Nanobody variants against a ribonuclease P protein component

How does a binder settle onto a surface where oily side chains lie among charged ones? That is the problem posed by this largely helical site on the ribonuclease P protein component from an unclassified Candidatus Omnitrophota bacterium. Phenylalanine, isoleucine and leucine sit beside lysines, arginines and glutamate, whose charges are costly to take out of water.

Target sequence: MHSHSFSRKESLKKNSSIKAVLDNGICHKSKSINVYILKNPRANINKAAFICKKALHQKKSVLRNRVRRILKEAYRQTKFILPAGYDIVIVGTKITQDTLSKEIEREILNVFKKIAFSDIKK

Starting binder, a nanobody (VHH) of 118 residues: QWQLVESGGGLVQAGGSLRLSCTASGFTFSDYVSGWYRQTAGNEREWVAFIFKSGVTLYADSVKGRFTISRDNAKNTVYLQMNSLKPEDTAVYYCATLINPDRSEFSWGQGTPVTVSS

Predicted complex (target, then binder):
Amino acid sequence: MHSHSFSRKESLKKNSSIKAVLDNGICHKSKSINVYILKNPRANINKAAFICKKALHQKKSVLRNRVRRILKEAYRQTKFILPAGYDIVIVGTKITQDTLSKEIEREILNVFKKIAFSDIKK
Amino acid sequence: QWQLVESGGGLVQAGGSLRLSCTASGFTFSDYVSGWYRQTAGNEREWVAFIFKSGVTLYADSVKGRFTISRDNAKNTVYLQMNSLKPEDTAVYYCATLINPDRSEFSWGQGTPVTVSS
Repeated sequence: MHSHSFSRKESLKKNSSIKAVLDNGICHKSKSINVYILKNPRANINKAAFICKKALHQKKSVLRNRVRRILKEAYRQTKFILPAGYDIVIVGTKITQDTLSKEIEREILNVFKKIAFSDIKK
Repeated sequence: QWQLVESGGGLVQAGGSLRLSCTASGFTFSDYVSGWYRQTAGNEREWVAFIFKSGVTLYADSVKGRFTISRDNAKNTVYLQMNSLKPEDTAVYYCATLINPDRSEFSWGQGTPVTVSS
């Protein structure tokens, strides 16, 4: 089992499940991304989906695919922070060719920290 | 045989500074997430800071703006620069490296005590 892996069971695949997170989850807005998080009390793992916002890089499929890959890679590196039992949707909203993956990693970590460590009481 | 050795703890007056060091042997810090925890008597270890493989840093709210984590890959060493120290920062500080992220399993140093007097 690879450190920082992202397996098929960790993918949030059903459109209805993704919609449920977007509709009912808590949205954490950041500079380059929005992170939607919904607690799933039946789950013992985390599941994630990665979306390039429709207006971002319209009709530029290579760039839109790159956005999704950057989001997925940043999630892989940071997911250990978040406790199990969440459905997550990460939406790329302002990601360019100049955006570094470590910038996205930092944005994700700032969201996950609030949940995992509860330093903001409470 | 993985080892983490902390140093740099001691007694310091409130408002002062200390720099903690953690040197690794048996593995390369830049391949792992590493950080610092601290523990006061009768309490669980409290997370202080992480430095990620990418170099991204993350801090507990209680230390943000006062503490800085950094890594020197050539010396295989992680640092915690602690400025504007307060008596509530008094603790044993532990270096930690995440060895299994799927289980949140850390390798720990033996700790270095820090006392901040008023």

All structures and effects described here come from computation, and none from experiment. Residues are numbered sequentially along each chain, without an antibody numbering scheme. Each step makes one or more swaps in the parent, the best design so far, and is compared with it.

1. Q: How would you characterise the binding outcome of L98Y, in CDR3?
A: Impaired binding is predicted. The parent's L98 rests against target F80, whereas the tyrosine variant has no reliable modelled placement. An aromatic ring might seem a natural partner for phenylalanine, but it is larger and stiffer than leucine and may fit this spot poorly. L98 stays.

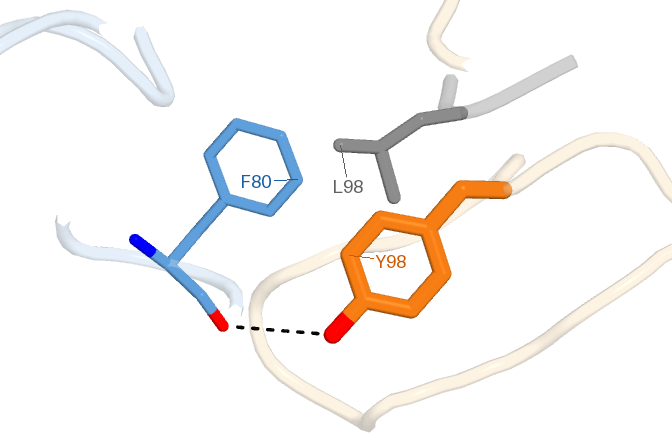
L98Y beside target F80, with the old side chain in gray, the new one in orange and the target in blue. Here and below, any dashes link polar atoms that lie close in one sampled model; the discussion ignores those that don't recur across predictions.

2. Q: Is binding lower or higher after F50I/S54Y, both in CDR2?
A: Much lower, by prediction. In the parent, F50 touches target I81, while S54 lies against target K102 and hydrogen-bonds to target E105. The variant cannot be positioned with confidence. Lost ring packing or crowding at the serine's position could be responsible, but the swaps cannot be judged separately. Neither is kept.

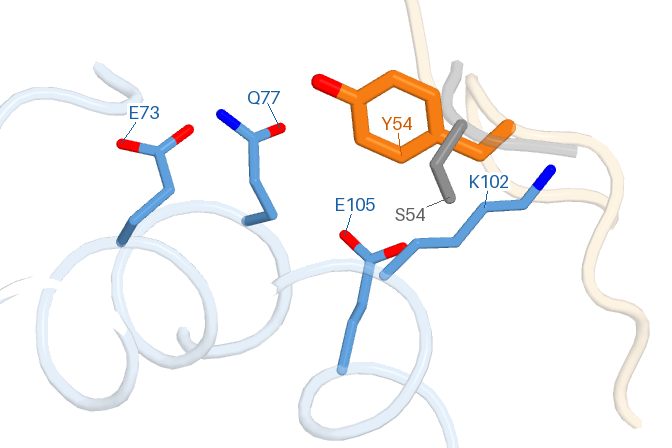
S54Y with target E73, Q77, K102 and E105.

3. Q: What would you expect F52A, in CDR2, to do to the strength of binding, if anything?
A: Weaken it, according to the prediction. Binder F52 spans the target's hydrophobic F80, I81 and L109, and with alanine no dependable complex emerges. A methyl group probably cannot cover the surface that the ring covers. The parent keeps F52.

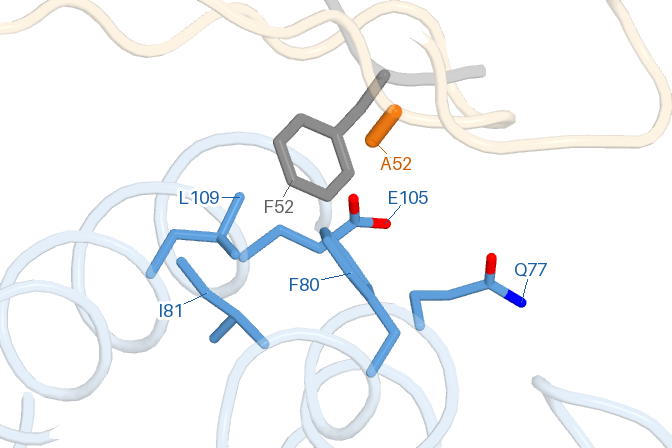
F52A with target Q77, F80, I81, E105 and L109.

4. Q: Does the CDR3 variant D102T still hold onto the target as well as the parent?
A: No, it is predicted to hold on far less well. Binder D102 has no persistent contact with the target in this parent, and the variant's placement is uncertain, so the contacts do not explain the loss. D102 is retained.

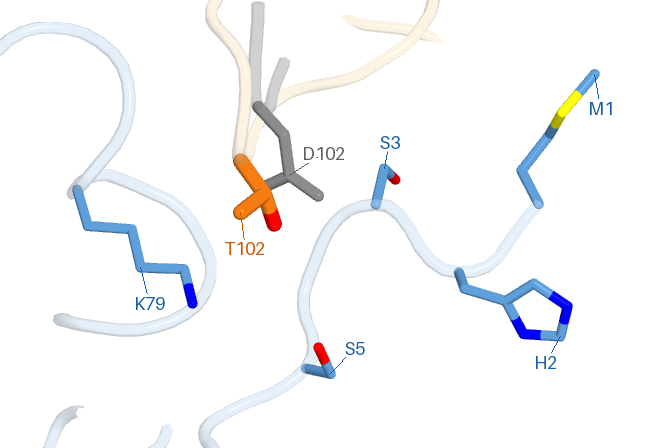
D102T with target M1, H2, S3, S5 and K79.

5. Q: How would you rate F52Y/L58N, in CDR2, as a modification?
A: Very harmful to predicted binding. The parent's F52 covers target F80, I81 and L109, and its L58 leans on target L109 and K113. No trustworthy arrangement is found for the variant. Both swaps bring polar groups to largely nonpolar contacts, which may be costly, although neither can be blamed alone. Both are dropped.

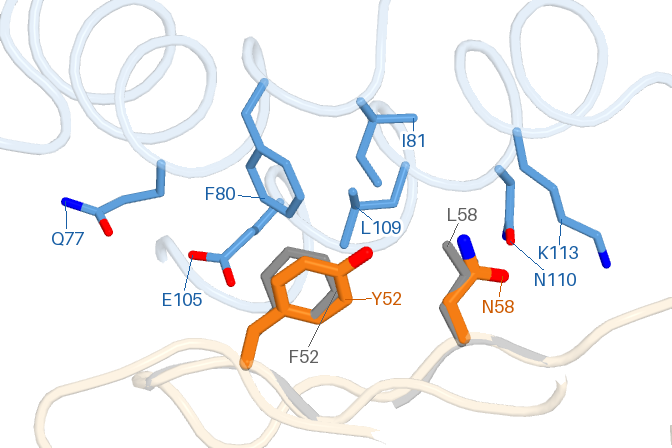
F52Y/L58N laid onto the parent's pose, with target F80, I81, L109 and K113 among the residues drawn.

6. Q: Would L58Y hurt how this binder sticks to the target?
A: Yes, it is predicted to hurt badly. Binder L58 meets target L109 and K113, and lysine's long hydrocarbon stem can be a good neighbour for leucine. With tyrosine, the binder has no well-defined position. Since tyrosine also offers plenty of nonpolar surface, the trouble may be its shape or its hydroxyl. L58 remains.

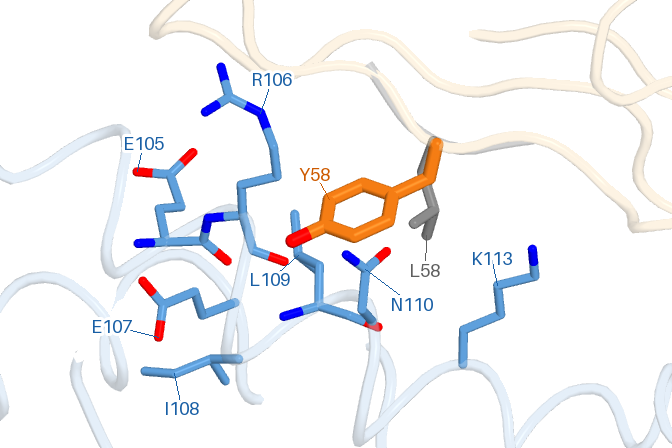
L58Y overlaid on the parent's pose, with target residues including R106, L109, N110 and K113.

7. Q: How would you characterise the binding outcome of S54K, in CDR2?
A: Severely impaired binding is predicted. The parent's S54 hydrogen-bonds to target E105 and touches target K102, while the variant yields no convincing complex. Lysine could in principle pair with the glutamate, but it also brings length and positive charge next to K102. A need for a small residue would fit both this result and step 2. S54 stays.

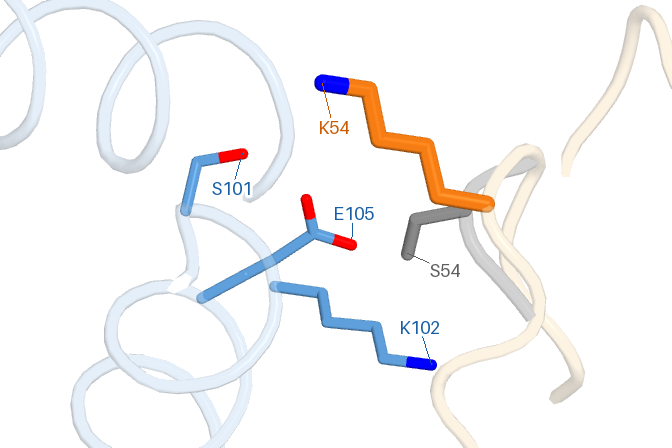
S54K laid onto the parent's pose, with target S101, K102 and E105.

8. Q: Is binding lower or higher after L58E?
A: Far lower, as computed. Leucine's packing against target L109 and K113 gives way to an unresolved placement, even though glutamate might have paired with K113. Asparagine, tyrosine and glutamate at binder position 58 all appear in much poorer variants, which suggests a preference for an aliphatic side chain. The parent is unchanged.

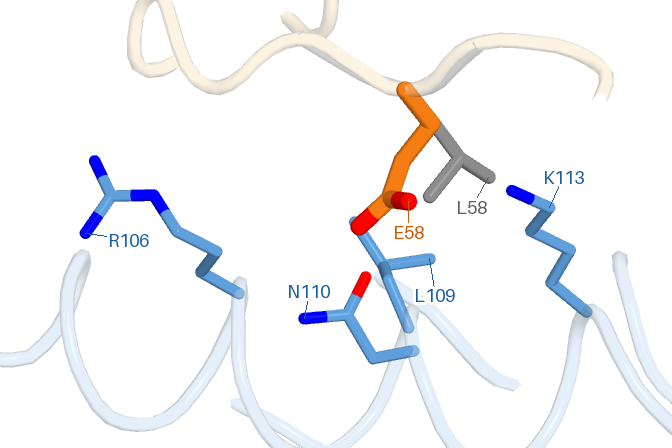
L58E overlaid on the parent's pose, with target R106, L109, N110 and K113.

9. Q: What would you expect V33T/N100D, in CDR1 and CDR3 respectively, to do to the strength of binding?
A: Strengthen it greatly, according to the prediction. Binder T33 touches target F80 just as valine does, and binder residue 100 has no lasting target contact in either form. The nanobody shifts, however. Its W47 and L58 now reach target I81 and its P101 reaches target R76, while W47 leaves target F117 and binder F52 leaves I81. The new seating may underlie the gain, and added negative charge may suit this basic site, but neither swap can be credited alone. V33T/N100D becomes the parent.

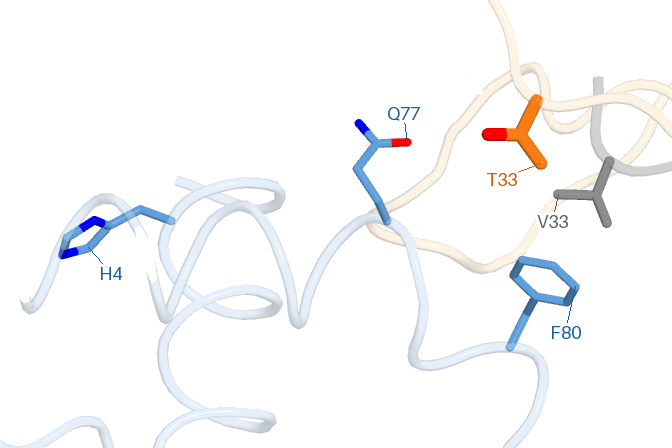
V33T with target H4, Q77 and F80.

10. Q: Does the CDR2 variant F50D/F52S still hold onto the target as well as the parent?
A: No, its modelled hold is far weaker. The parent's F50 covers target F80 and I81, and its F52 meets target T78, F80 and L109. The variant cannot be placed reliably. Exchanging both rings for small polar groups probably strips away the hydrophobic centre of the interface. Both phenylalanines stay.

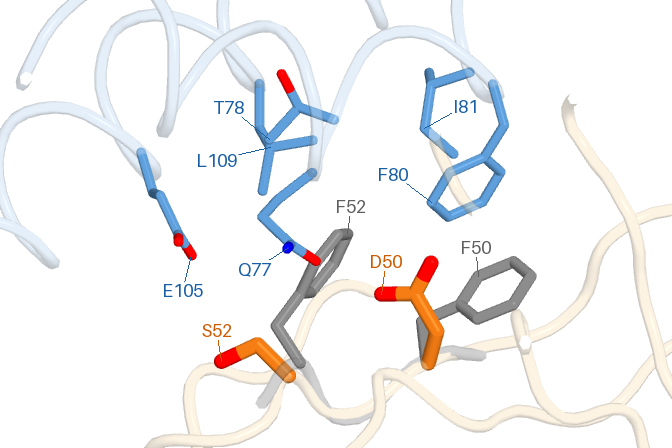
F50D/F52S laid onto the parent's pose, with target residues including T78, F80, I81 and L109.

11. Q: How would you rate V56N, in CDR2, as a modification?
A: Beneficial to predicted binding. Binder V56 rests against target K102 and R106. Asparagine gives up R106 but still touches K102, and it hydrogen-bonds to that residue's backbone and to target E105. Binder F52 also gains contact with target E105, and binder D61 with target F117. A compact amide seems to suit this polar patch better than valine does. V56N is carried forward alongside V33T/N100D.

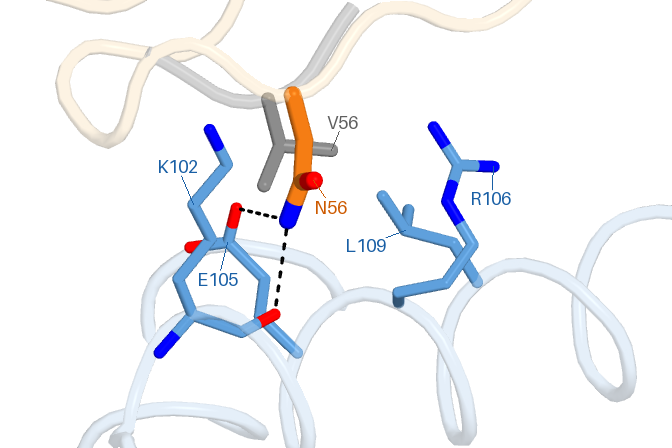
V56N with target K102, E105, R106 and L109.

12. Q: Would N56R hurt how this binder sticks to the target?
A: Yes, it is predicted to hurt a great deal. The parent's N56 hydrogen-bonds to target E105 and the backbone of target K102, whereas the arginine variant has no dependable bound arrangement. Arginine can donate hydrogen bonds too, but it is probably too long here, and target K102 and R106 may repel it. N56 stays.

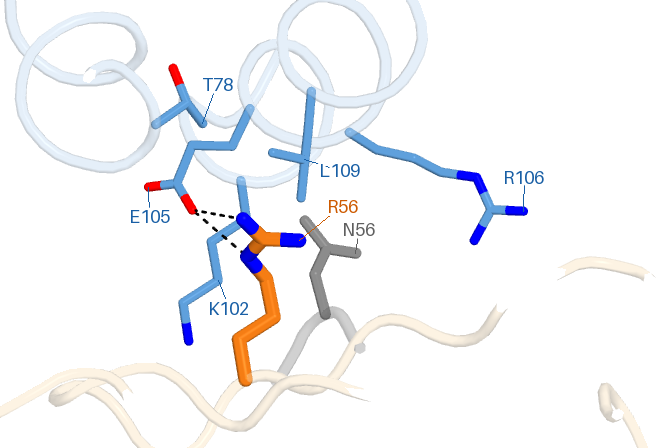
N56R with target T78, K102, E105, R106 and L109.

13. Q: How would you characterise the binding outcome of N56D?
A: Greatly impaired binding is predicted. Binder D56 touches target R106 and L109 and forms a salt bridge with R106, but the hydrogen bonds to target K102 and E105 disappear. Binder W47 also loses target K113, and binder F52 loses target T78 and E105. Aspartate matches asparagine in size, yet lacks its donor group and shares the charge of E105, which apparently outweighs the salt bridge. The swap is dropped.

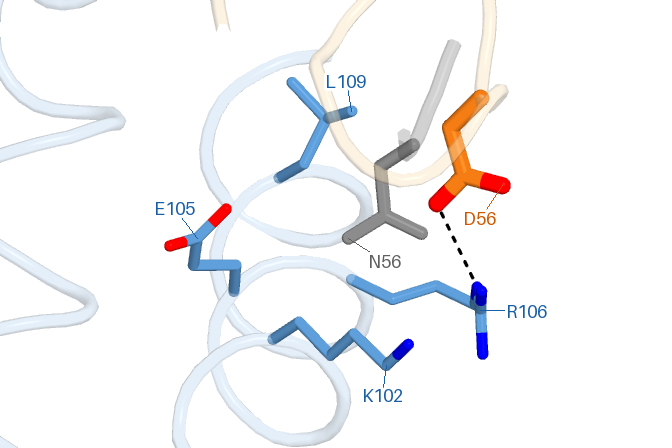
N56D with target K102, E105, R106 and L109.

14. Q: Is binding lower or higher after L98F, in CDR3?
A: Much lower, by prediction. Phenylalanine meets target F80 as leucine does, but binder S104 loses its own contact with F80. Together with step 1, this suggests that a ring at position 98 disturbs the fit of CDR3 around F80, with or without a hydroxyl. L98 is retained.

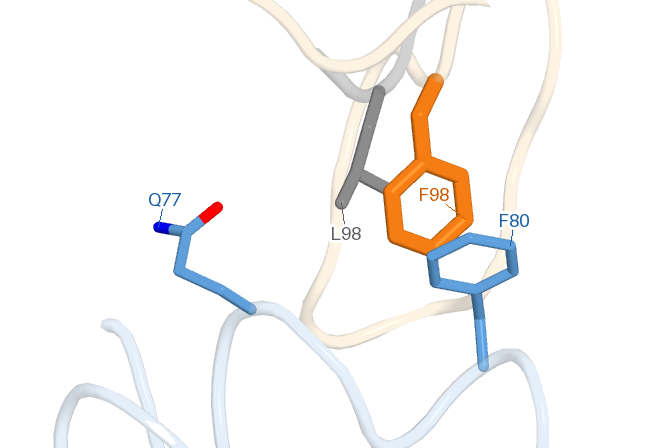
L98F with target Q77 and F80.

15. Q: What would you expect T57L, in CDR2, to do to the strength of binding, if anything?
A: Probably nothing, as predicted binding is about the same. Binder residue 57 hydrogen-bonds through its backbone to target R106 in both versions, which may be why the side chain matters little. Binder F50 loses touch with target I81 at no evident net cost. The parent keeps T57.

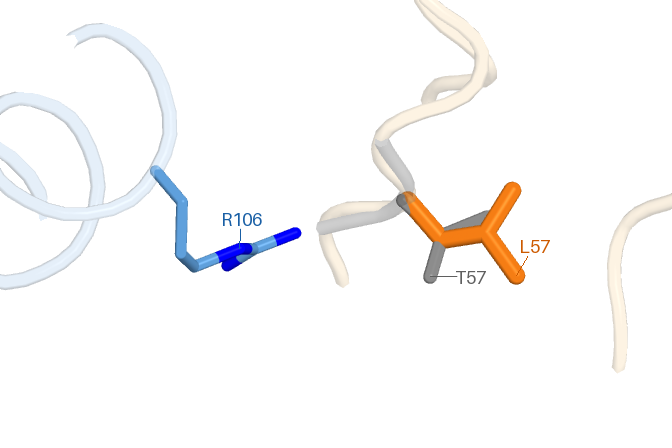
T57L with target R106.

16. Q: Does the N56Y variant still hold onto the target as well as the parent?
A: No, it is expected to hold on far less well. Tyrosine lies against target R106 and L109, replacing asparagine's hydrogen bonds to target K102 and E105. Binder F52 parts from target T78 and E105, and binder Y59 loses its backbone hydrogen bond to target K113. The bulky ring seems to unsettle neighbouring CDR2 contacts. N56 stays.

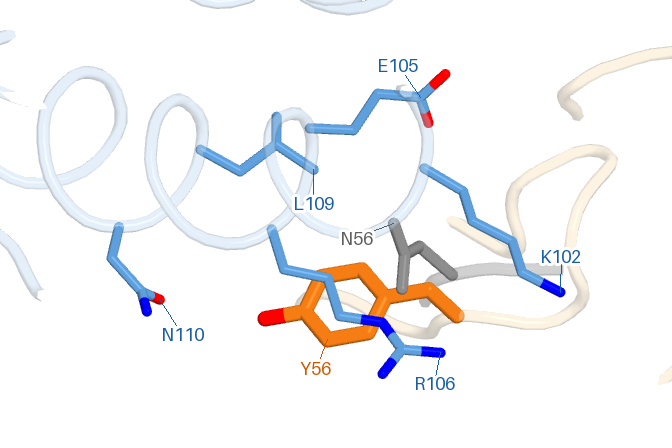
N56Y with target K102, E105, R106, L109 and N110.

The best design of the series is V33T/V56N/N100D, from step 11. Its predicted binding is far better than that of the starting nanobody, and its interface is modelled with confidence.

Final sequence: QWQLVESGGGLVQAGGSLRLSCTASGFTFSDYTSGWYRQTAGNEREWVAFIFKSGNTLYADSVKGRFTISRDNAKNTVYLQMNSLKPEDTAVYYCATLIDPDRSEFSWGQGTPVTVSS

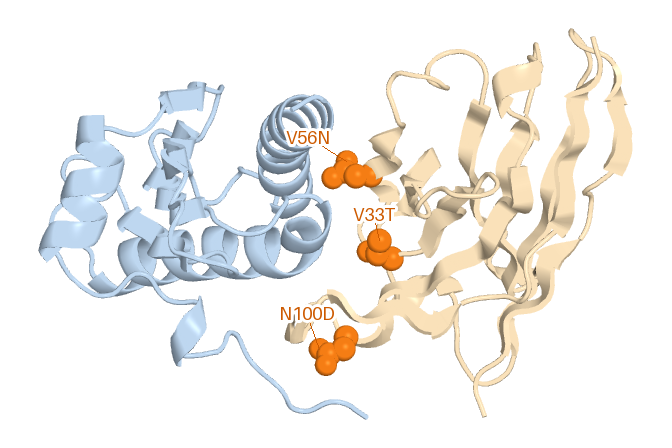
The whole final complex, with the target in pale blue, the binder in pale orange and the side chains of V33T/V56N/N100D as orange spheres.

What does this target want from a binder? The predictions favor hydrophobic cover for target F80, I81 and L109, supplied by phenylalanines at binder positions 50 and 52 and leucines at 58 and 98. Binder T33, S104 and F106 complete the surroundings of F80. T33 and D100 are favored as a pair, with their separate contributions unknown.

Around that centre, the predictions favor small, neutral hydrogen-bonding side chains facing target E105: serine at binder position 54 and asparagine at 56. The backbones of binder T57 and Y59 engage target R106 and K113 respectively, and position 57 also accepts leucine. In the binder's framework, W47 rests against target K113 and D61 forms a salt bridge with it. Aspartate is preferred to threonine at binder position 102, and in the final complex it pairs with target R76.

The predictions argue against aromatic rings at binder positions 56, 58 and 98, and against trading the hydrophobic centre for small or polar residues. A nearby opposite charge is also too little reason to add a charged side chain, since S54K, L58E, N56R and N56D all sharply weaken predicted binding.